# Side-chain replacements in a nanobody against a Stenotrophomonas antitoxin

The target is the antitoxin Xre/MbcA/ParS toxin-binding domain-containing protein of the Stenotrophomonas maltophilia group.

Target sequence: MSMRIVGIDSALAGPALRSFSQIANAWSLSIVEQGAVLGQPEDVVLALAQTGVVEGLQQEALERISYVLGIYRALHTIFPNRTQADGWIRRPNNARLFNGAPALALMCSGSVDDLAAIREYLEAEGRLDAQSPAIDGPDQTEMH

Starting nanobody, numbered sequentially like the target: EVQLVESGGGLVQAGGSLRLSCVASGIIPRPNYMAWYRQPPGNERDWVATIYGKVIIPADSVKGRFTVSRDNAKNTLYLQMNSLEPEDTATYYCWDTSNQIWGQGTLVTVSS

Predicted complex (target, then binder):
């Protein structure tokens, strides 16, 4: 099944798809998880994983990718340690938004609004981080 | 109005198994998006596992021992708990994200 881009130039889909693929690899997302995040069937996700290119993305899929990019950037702003930034989505989180589950659970909910909420949460955390000492970073190689 | 009712809890020896059920009475708009939580005695409620469609995300503490499944015809979510440990002792709750409601819970006690 081919995705079709509605209202977006196909030139934008290529860079967005490459960026998503790179983030999915950094987060070690399974094919099923990637499908839930993109709102796309597994055959589309498999094609993306194999080639980095998928013909015709729908507007909603591009919107979801935009939120994922924002989440990734916010994490790497908040956490100077790459391992901490890339591992964050799997850490259980007691904030009200996550209700004790990791962000990955909410990212896989099928709701684009949930992706937007996670981005907003992290942007708010980034503003607080700018007012506070750096997050624990004594060893750049440790996963926390 | 939607209500969630858990059942299947009880007393079991360490190493044993239990299967919990969560039956929804009513219409859940997205029955694919539910979760299990547990509250150990005297502690806060902890996330156990989430299910959305084919995606199942278990907490690290239960990965490989607990399995989530669903019977859509019975409007029931299951938690299969194997290799139980005393640390698994808790009241187990079903959570419906769509309506943001909790079940009343079912107590699991794992004796050593």
């Amino acid at each position: 099944m081919s995705m079709r881009i509605v209202g977006i130039d196909s030139a934008l889909a290529g860079p967005a798809l490459r960026s998503f693929s790179q983030i999915a690899n950094a987060w070690s997302l399974s094919i099923v998880e990637q499908g839930a995040v993109l709102g796309q069937p597994e055959d589309v996700v498999l094609a993306l994983a194999q080639t980095g290119v998928v013909e015709g993305l729908q507007q909603e899929a591009l919107e979801r990718i935009s939120y994922v990019l924002g989440i990734y950037r916010a994490l790497h702003t908040i956490f100077p340690n790459r391992t901490q930034a890339d591992g964050w989505i799997r850490r259980p989180n007691n904030a009200r938004l996550f209700n004790g589950a990791p962000a990955l659970a909410l990212m896989c909910s099928g709701s684009v609004d949930d992706l937007a909420a996670i981005r907003e949460y992290l942007e708010a955390e980034g503003r607080l981080d700018a007012q506070s000492p750096a997050i624990d970073g004594p060893d750049q190689t440790e996963m926390h | 109005e939607v209500q969630l009712v858990e059942s299947g809890g009880g007393l079991v020896q360490a190493g044993g198994s239990l299967r919990l059920s969560c039956v929804a009475s009513g219409i859940i708009p997205r029955p694919n998006y539910m979760a299990w939580y547990r509250q150990p005695p005297g502690n806060e409620r902890d996330w156990v596992a989430t299910i959305y469609g084919k995606v199942i995300i278990p907490a690290d503490s239960v990965k490989g021992r607990f399995t989530v499944s669903r019977d859509n015809a019975k409007n029931t979510l299951y938690l299969q708990m194997n290799s139980l440990e005393p640390e698994d002792t808790a009241t187990y709750y079903c959570w419906d994200t769509s309506n943001q409601i909790w079940g009343q819970g079912t107590l699991v006690t794992v004796s050593s």

All structures and outcomes here are computed predictions, not measurements, and real binding may differ.

## R30->D + S98->Y

With the starting nanobody as the reference, what does R30->D + S98->Y do? Predicted affinity is far lower, so the reference stays. Binder R30 in CDR1 hydrogen-bonds to the backbone of target S109, while binder S98 in CDR3 has no steady contact. A short, acidic aspartate probably cannot reproduce that bond, but the mutant has no reliable placement, and either replacement could be responsible.

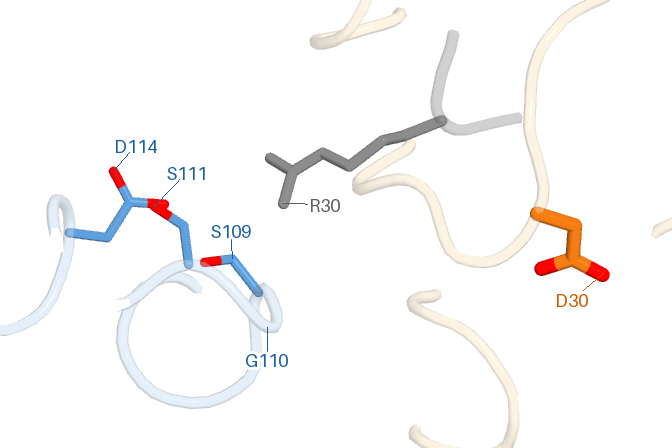
R30->D laid onto the reference pose near target S109 and D114, with the old side chain gray, the new one orange and target residues blue. Only one of the repeated predictions is pictured each time, with dashes for its possible hydrogen bonds; a bond that most other predictions lack is treated as absent in the text.

## Y52->N + K54->F

How does Y52->N + K54->F, both in CDR2, compare? The modelled interaction gets weaker, and the mutant is dropped. Binder Y52 lies against target A36, C108, S109 and G110. Asparagine keeps C108 and S109 and adds a hydrogen bond to the target's A105 backbone. Binder K54 forms a salt bridge with target E42, whereas phenylalanine only grazes target V32. The new bond apparently does not repay the losses.

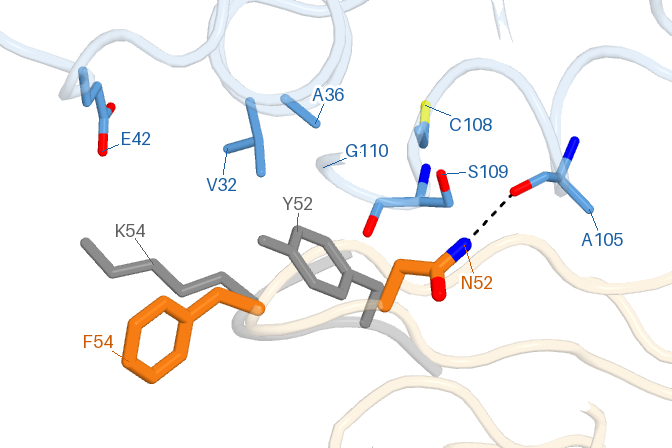
Y52->N + K54->F with target V32, A36, E42, A105, C108 and S109.

## V55->T + I57->V

What follows from V55->T + I57->V in CDR2? The pair is expected to hurt badly and is not kept. In the reference, binder V55 rests on target V32, E33 and C108, and binder I57 on target L104 and A105. Threonine swaps a methyl for a hydroxyl, and valine is a carbon shorter than isoleucine. Both reduce nonpolar surface, which may be why the mutant finds no dependable binding position.

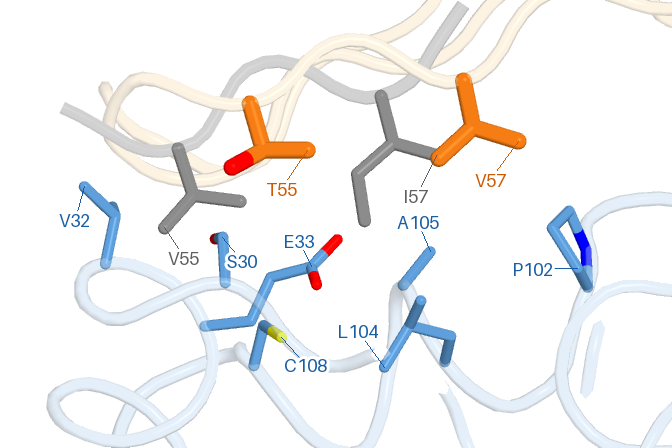
V55->T + I57->V with target V32, E33, L104, A105 and C108.

## Y33->S + V55->N

Where does Y33->S + V55->N leave the design? Predicted affinity falls sharply, with no trustworthy complex, and the reference stands. Serine removes the CDR1 ring that meets target S109. Asparagine puts an amide where valine touches target V32, E33 and C108. Polar groups pay a price for leaving water unless they find partners, a plausible cost at either site.

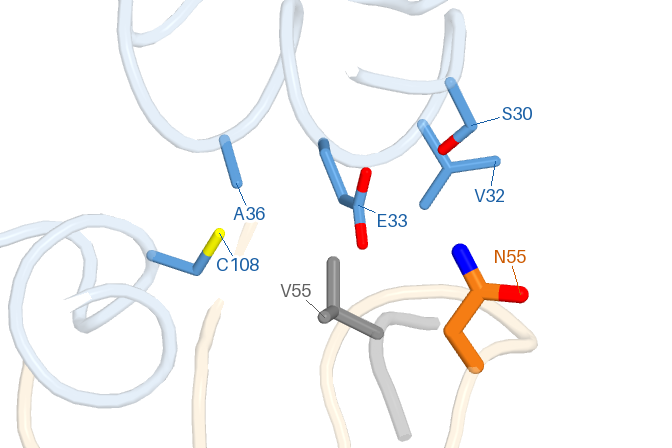
V55->N with target V32, E33 and C108.

## Y33->I + T50->W

What is the effect of Y33->I + T50->W? The modelled interaction gets much weaker, so neither replacement is retained. Isoleucine puts a branched chain in place of the ring against target S109. Tryptophan is far bulkier than the CDR2 threonine that touches target A105, so crowding is possible, although the mutant's placement is too uncertain to show it.

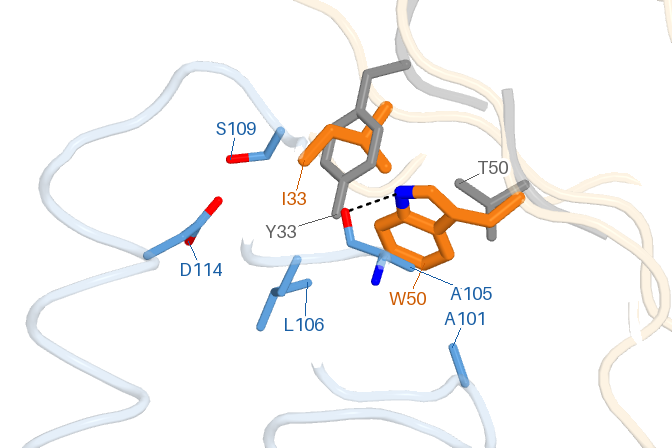
Y33->I + T50->W with target A101, A105, L106 and S109.

## Y33->L + Y52->V

How does the design respond to Y33->L + Y52->V? Predicted affinity is far higher, and this mutant becomes the reference. Binder Y33 meets target S109, while leucine brushes A105, L106 and S109. Binder V52 retains target C108 and S109 but gives up A36 and G110. Elsewhere, binder W95 gains contact with target N99, and binder K54 loses its salt bridge to target E42.

Removing both tyrosines may let the nanobody settle more comfortably on the helix bearing A105 and S109. Neither replacement can be credited alone.

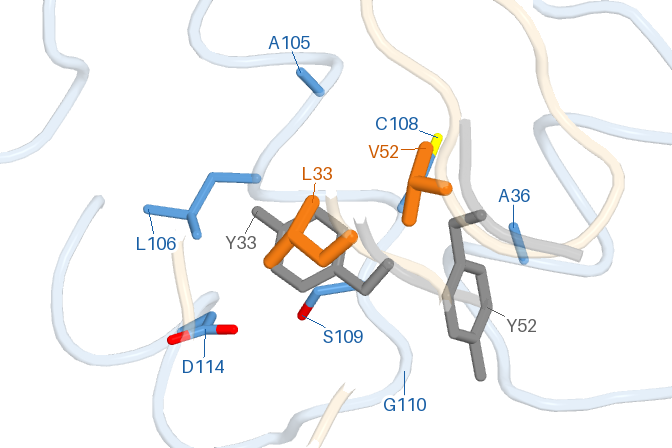
Y33->L + Y52->V with target A36, A105, L106, C108, S109 and G110.

## L33->F + I57->L

What happens with L33->F + I57->L? The modelled interaction gets stronger, and both replacements enter the reference. Where binder L33 only skims target A105, L106 and S109, phenylalanine sits firmly against them. Binder L57 touches target L104 and A105, as isoleucine does. The broad, nonpolar ring is the likelier source of the gain, though it is not tested separately.

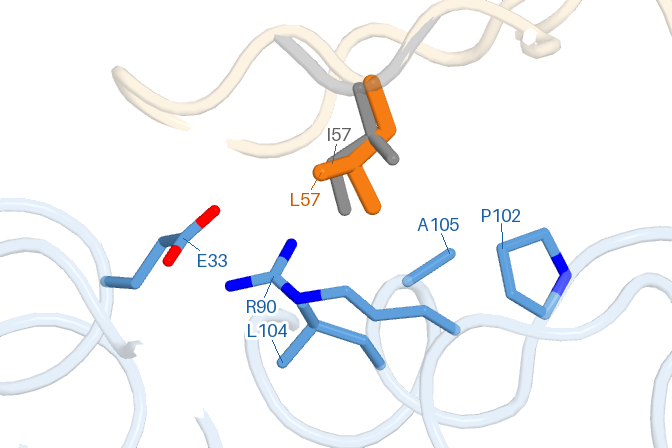
I57->L with target P102, L104 and A105.

## V52->Q + W95->S

Which way does V52->Q + W95->S move the prediction? It is expected to hurt, so the reference is unchanged. Glutamine still touches target C108 and S109, as valine does. In CDR3, serine loses the tryptophan's contact with target N99, and the binder's framework Y37 also loses a hydrogen bond to N99. This suggests that W95 helps hold that target loop, although glutamine may contribute to the decline.

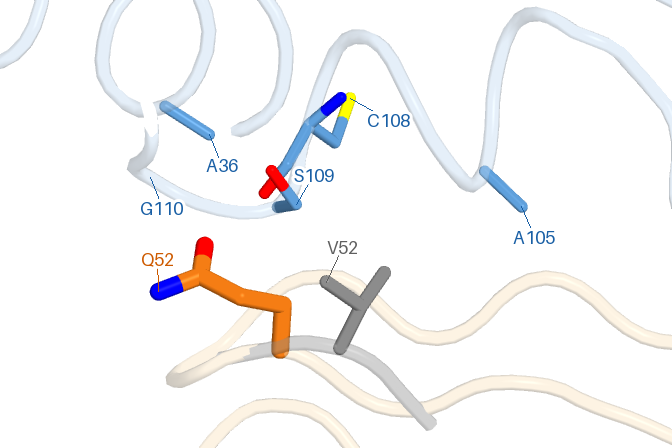
V52->Q with target A105, C108 and S109.

## T50->M + K54->L

How does T50->M + K54->L fare? Predicted affinity is much lower, no clear binding arrangement emerges, and the mutant is discarded. Binder K54 now only grazes target V32 and E42, so leucine has little direct contact to disrupt, though it removes a charge. Methionine may be too long for the space that threonine occupies against target A105.

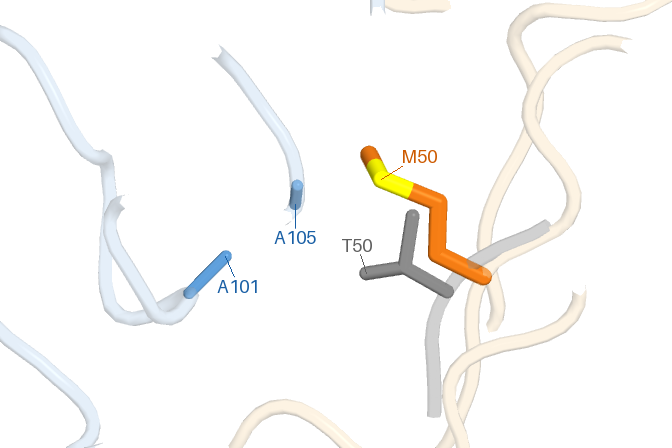
T50->M with target A101 and A105.

## K54->L + V55->P

What comes of K54->L + V55->P? The modelled interaction weakens greatly, and the reference holds. Besides the lysine's light touch on target V32 and E42, the mutant gives up the valine against target V32, E33 and C108. Proline restricts the backbone and lacks an amide hydrogen, so it may distort CDR2, but there is no credible pose to confirm this.

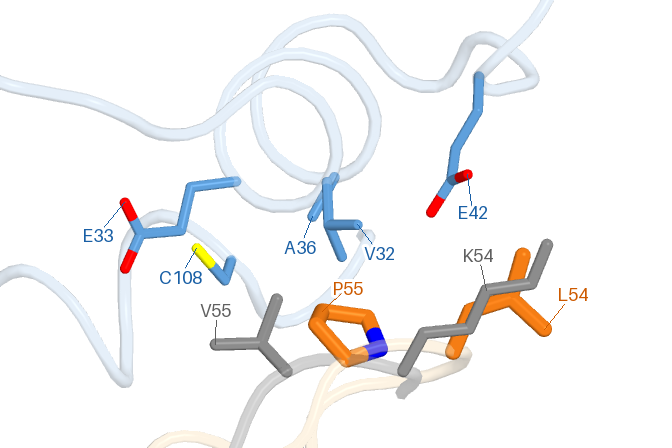
K54->L + V55->P with target V32, E33, E42 and C108.

## F33->I + V52->L

What does the all-nonpolar pair F33->I + V52->L do? It is expected to hurt severely and is set aside. In the reference, binder F33 covers target A105, L106 and S109, with binder V52 on target C108 and S109. The mutant cannot be placed with confidence. Since both sites stay hydrophobic, shape probably matters: isoleucine branches next to the backbone, and leucine reaches farther than valine.

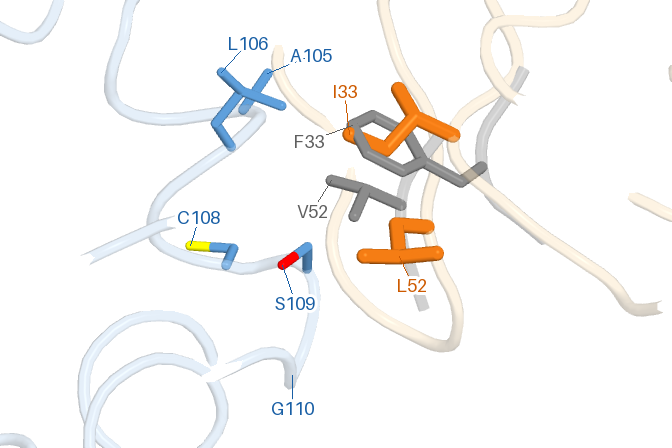
F33->I + V52->L with target A105, L106, C108 and S109.

## R30->F + L57->I

How does R30->F + L57->I measure up? Predicted affinity is about the same, and the reference is retained. Binder R30 no longer has a steady target contact in this reference, and phenylalanine makes none either. Isoleucine preserves the leucine's contacts with target L104 and A105, suggesting that either isomer suits this patch.

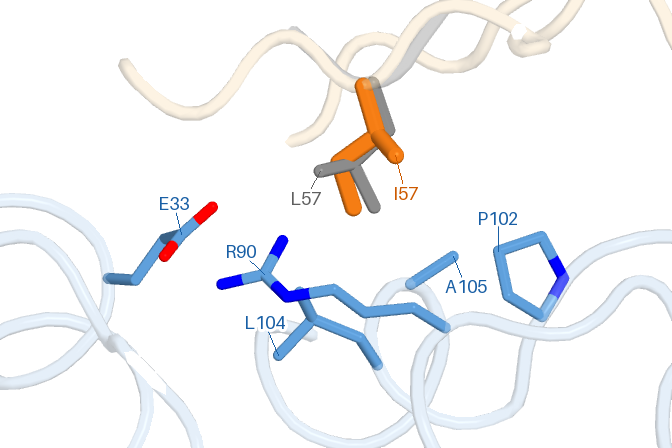
L57->I with target P102, L104 and A105.

## R30->K + T50->N

What is the result of R30->K + T50->N? The modelled interaction becomes far weaker, so the mutant is left behind. Neither arginine nor lysine steadily engages the target, and asparagine touches target A105 just as threonine does, so the contacts do not explain the drop. Because position 30 accepts phenylalanine, suspicion falls on N50, whose amide may suit an alanine neighbour poorly.

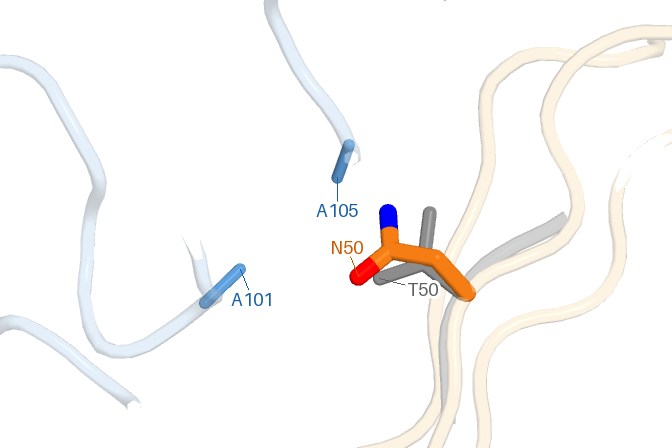
T50->N with target A101 and A105.

## V52->L + L57->I

What about V52->L + L57->I? Predicted affinity drops steeply, and the reference remains. Binder I57 keeps target L104 and A105. Binder L52 adds target A105 to the valine's C108 and S109, but binder F33 loses its own contact with A105. Since L57->I appears tolerated alongside R30->F, the likely cause is leucine displacing the ring. An added contact can cost a neighbour its fit.

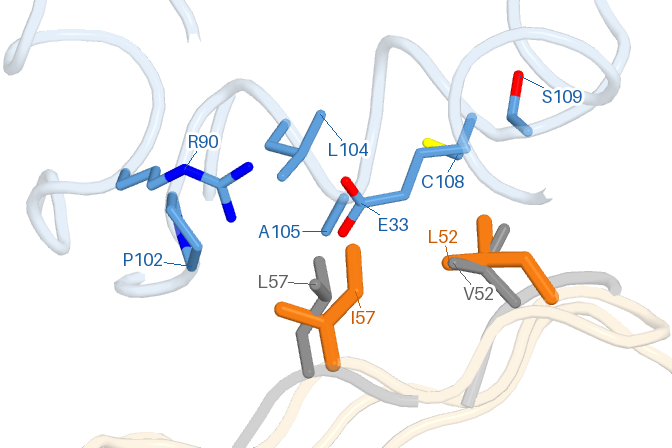
V52->L + L57->I with target L104, A105, C108 and S109.

## V52->K + L57->D

How do the charges of V52->K + L57->D affect the design? They are expected to hurt greatly and are not adopted. Lysine replaces the valine on target C108 and S109, and aspartate replaces the leucine on target L104 and A105. Those residues offer no countercharge, so the cost of burying charged groups may explain why the complex has no settled arrangement.

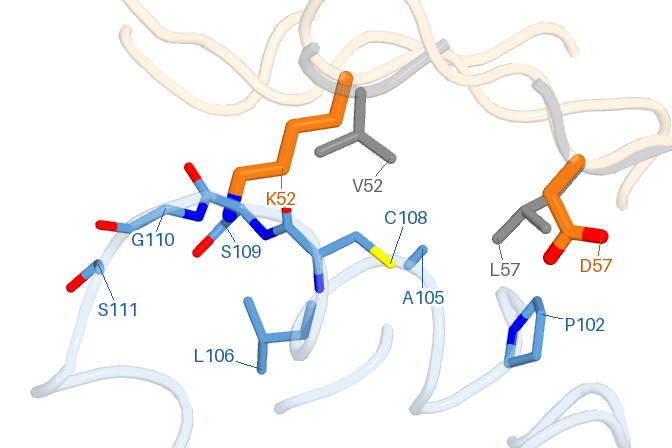
V52->K + L57->D laid onto the reference pose near target A105, C108 and S109.

## L57->I + T97->H

What does L57->I + T97->H bring? The modelled interaction is essentially unchanged, and the reference stays. Isoleucine again holds the leucine's contacts with target L104 and A105. In CDR3, binder T97 has no steady partner, and histidine just reaches target L106, apparently too lightly to matter.

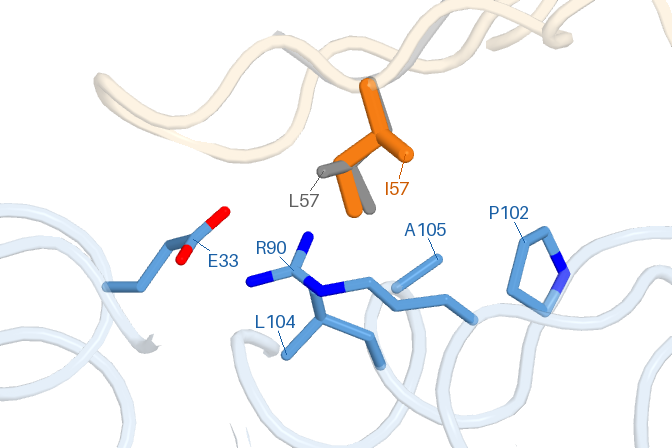
L57->I beside target R90, L104 and A105.

## F33->D + L57->E

What happens under F33->D + L57->E? Predicted affinity is far lower, and the mutant is not carried forward. Aspartate removes the ring from target A105, L106 and S109, while glutamate removes the leucine from target L104 and A105. No reliable pose results, plausibly because carboxylates are poor partners for this largely nonpolar surface.

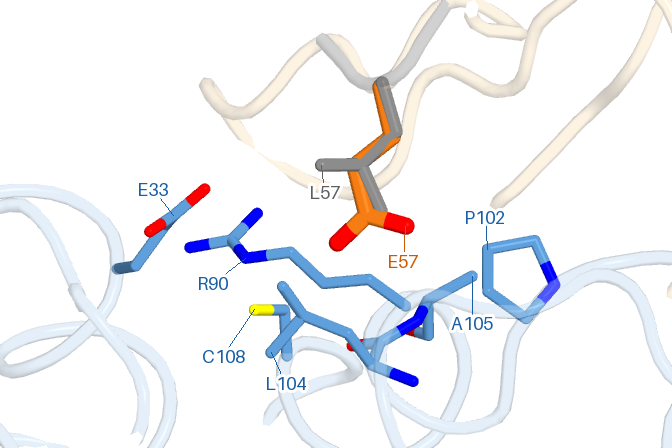
L57->E laid onto the reference pose near target E33, R90, L104 and A105.

## What the predictions favor against this target

The best design overall carries Y33->F + Y52->V + I57->L. Its predicted affinity is far higher than that of the start, and its interface is modelled with confidence.

Final sequence: EVQLVESGGGLVQAGGSLRLSCVASGIIPRPNFMAWYRQPPGNERDWVATIVGKVILPADSVKGRFTVSRDNAKNTLYLQMNSLEPEDTATYYCWDTSNQIWGQGTLVTVSS

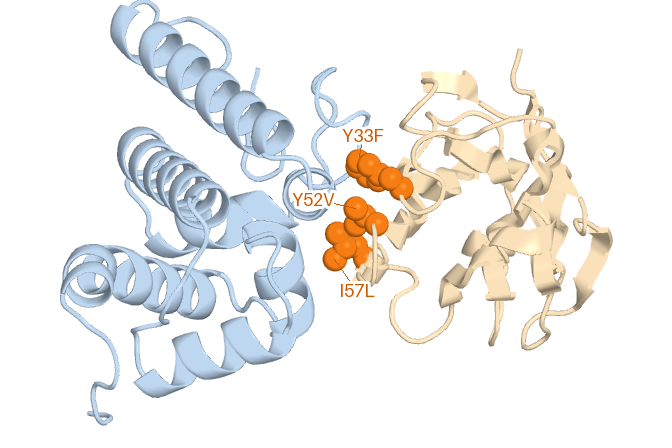
The final complex, with the target pale blue, the binder pale orange and the side chains that differ from the start as orange spheres.

The predictions favor closely fitted, mostly nonpolar side chains along the target helix from L104 to S109. Binder position 33 does best with phenylalanine over A105, L106 and S109, next to a compact valine at 52 on C108 and S109. Binder 57 takes leucine or isoleucine against L104 and A105. Binder T50 on target A105, and binder V55 on target V32, E33 and C108, are best left alone, since every mutant changing either is expected to hurt badly.

The target's loops meet aromatic residues: binder Y37 hydrogen-bonds to N99, W95 rests against N99, and framework W47 covers P92, G100, A101 and P102. Y37 and W47 are never varied, so their importance is inferred from contacts alone. Binder positions 30 and 97 seem more permissive in the final design, and the salt bridge to target E42 appears dispensable.

Because the replacements come in pairs, individual assignments remain inferences. With that caution, the predictions argue against charges at binder 33, 52 or 57, isoleucine at 33, larger side chains at 50, leucine at 52, polar residues or proline at 55, and removing the ring at 95.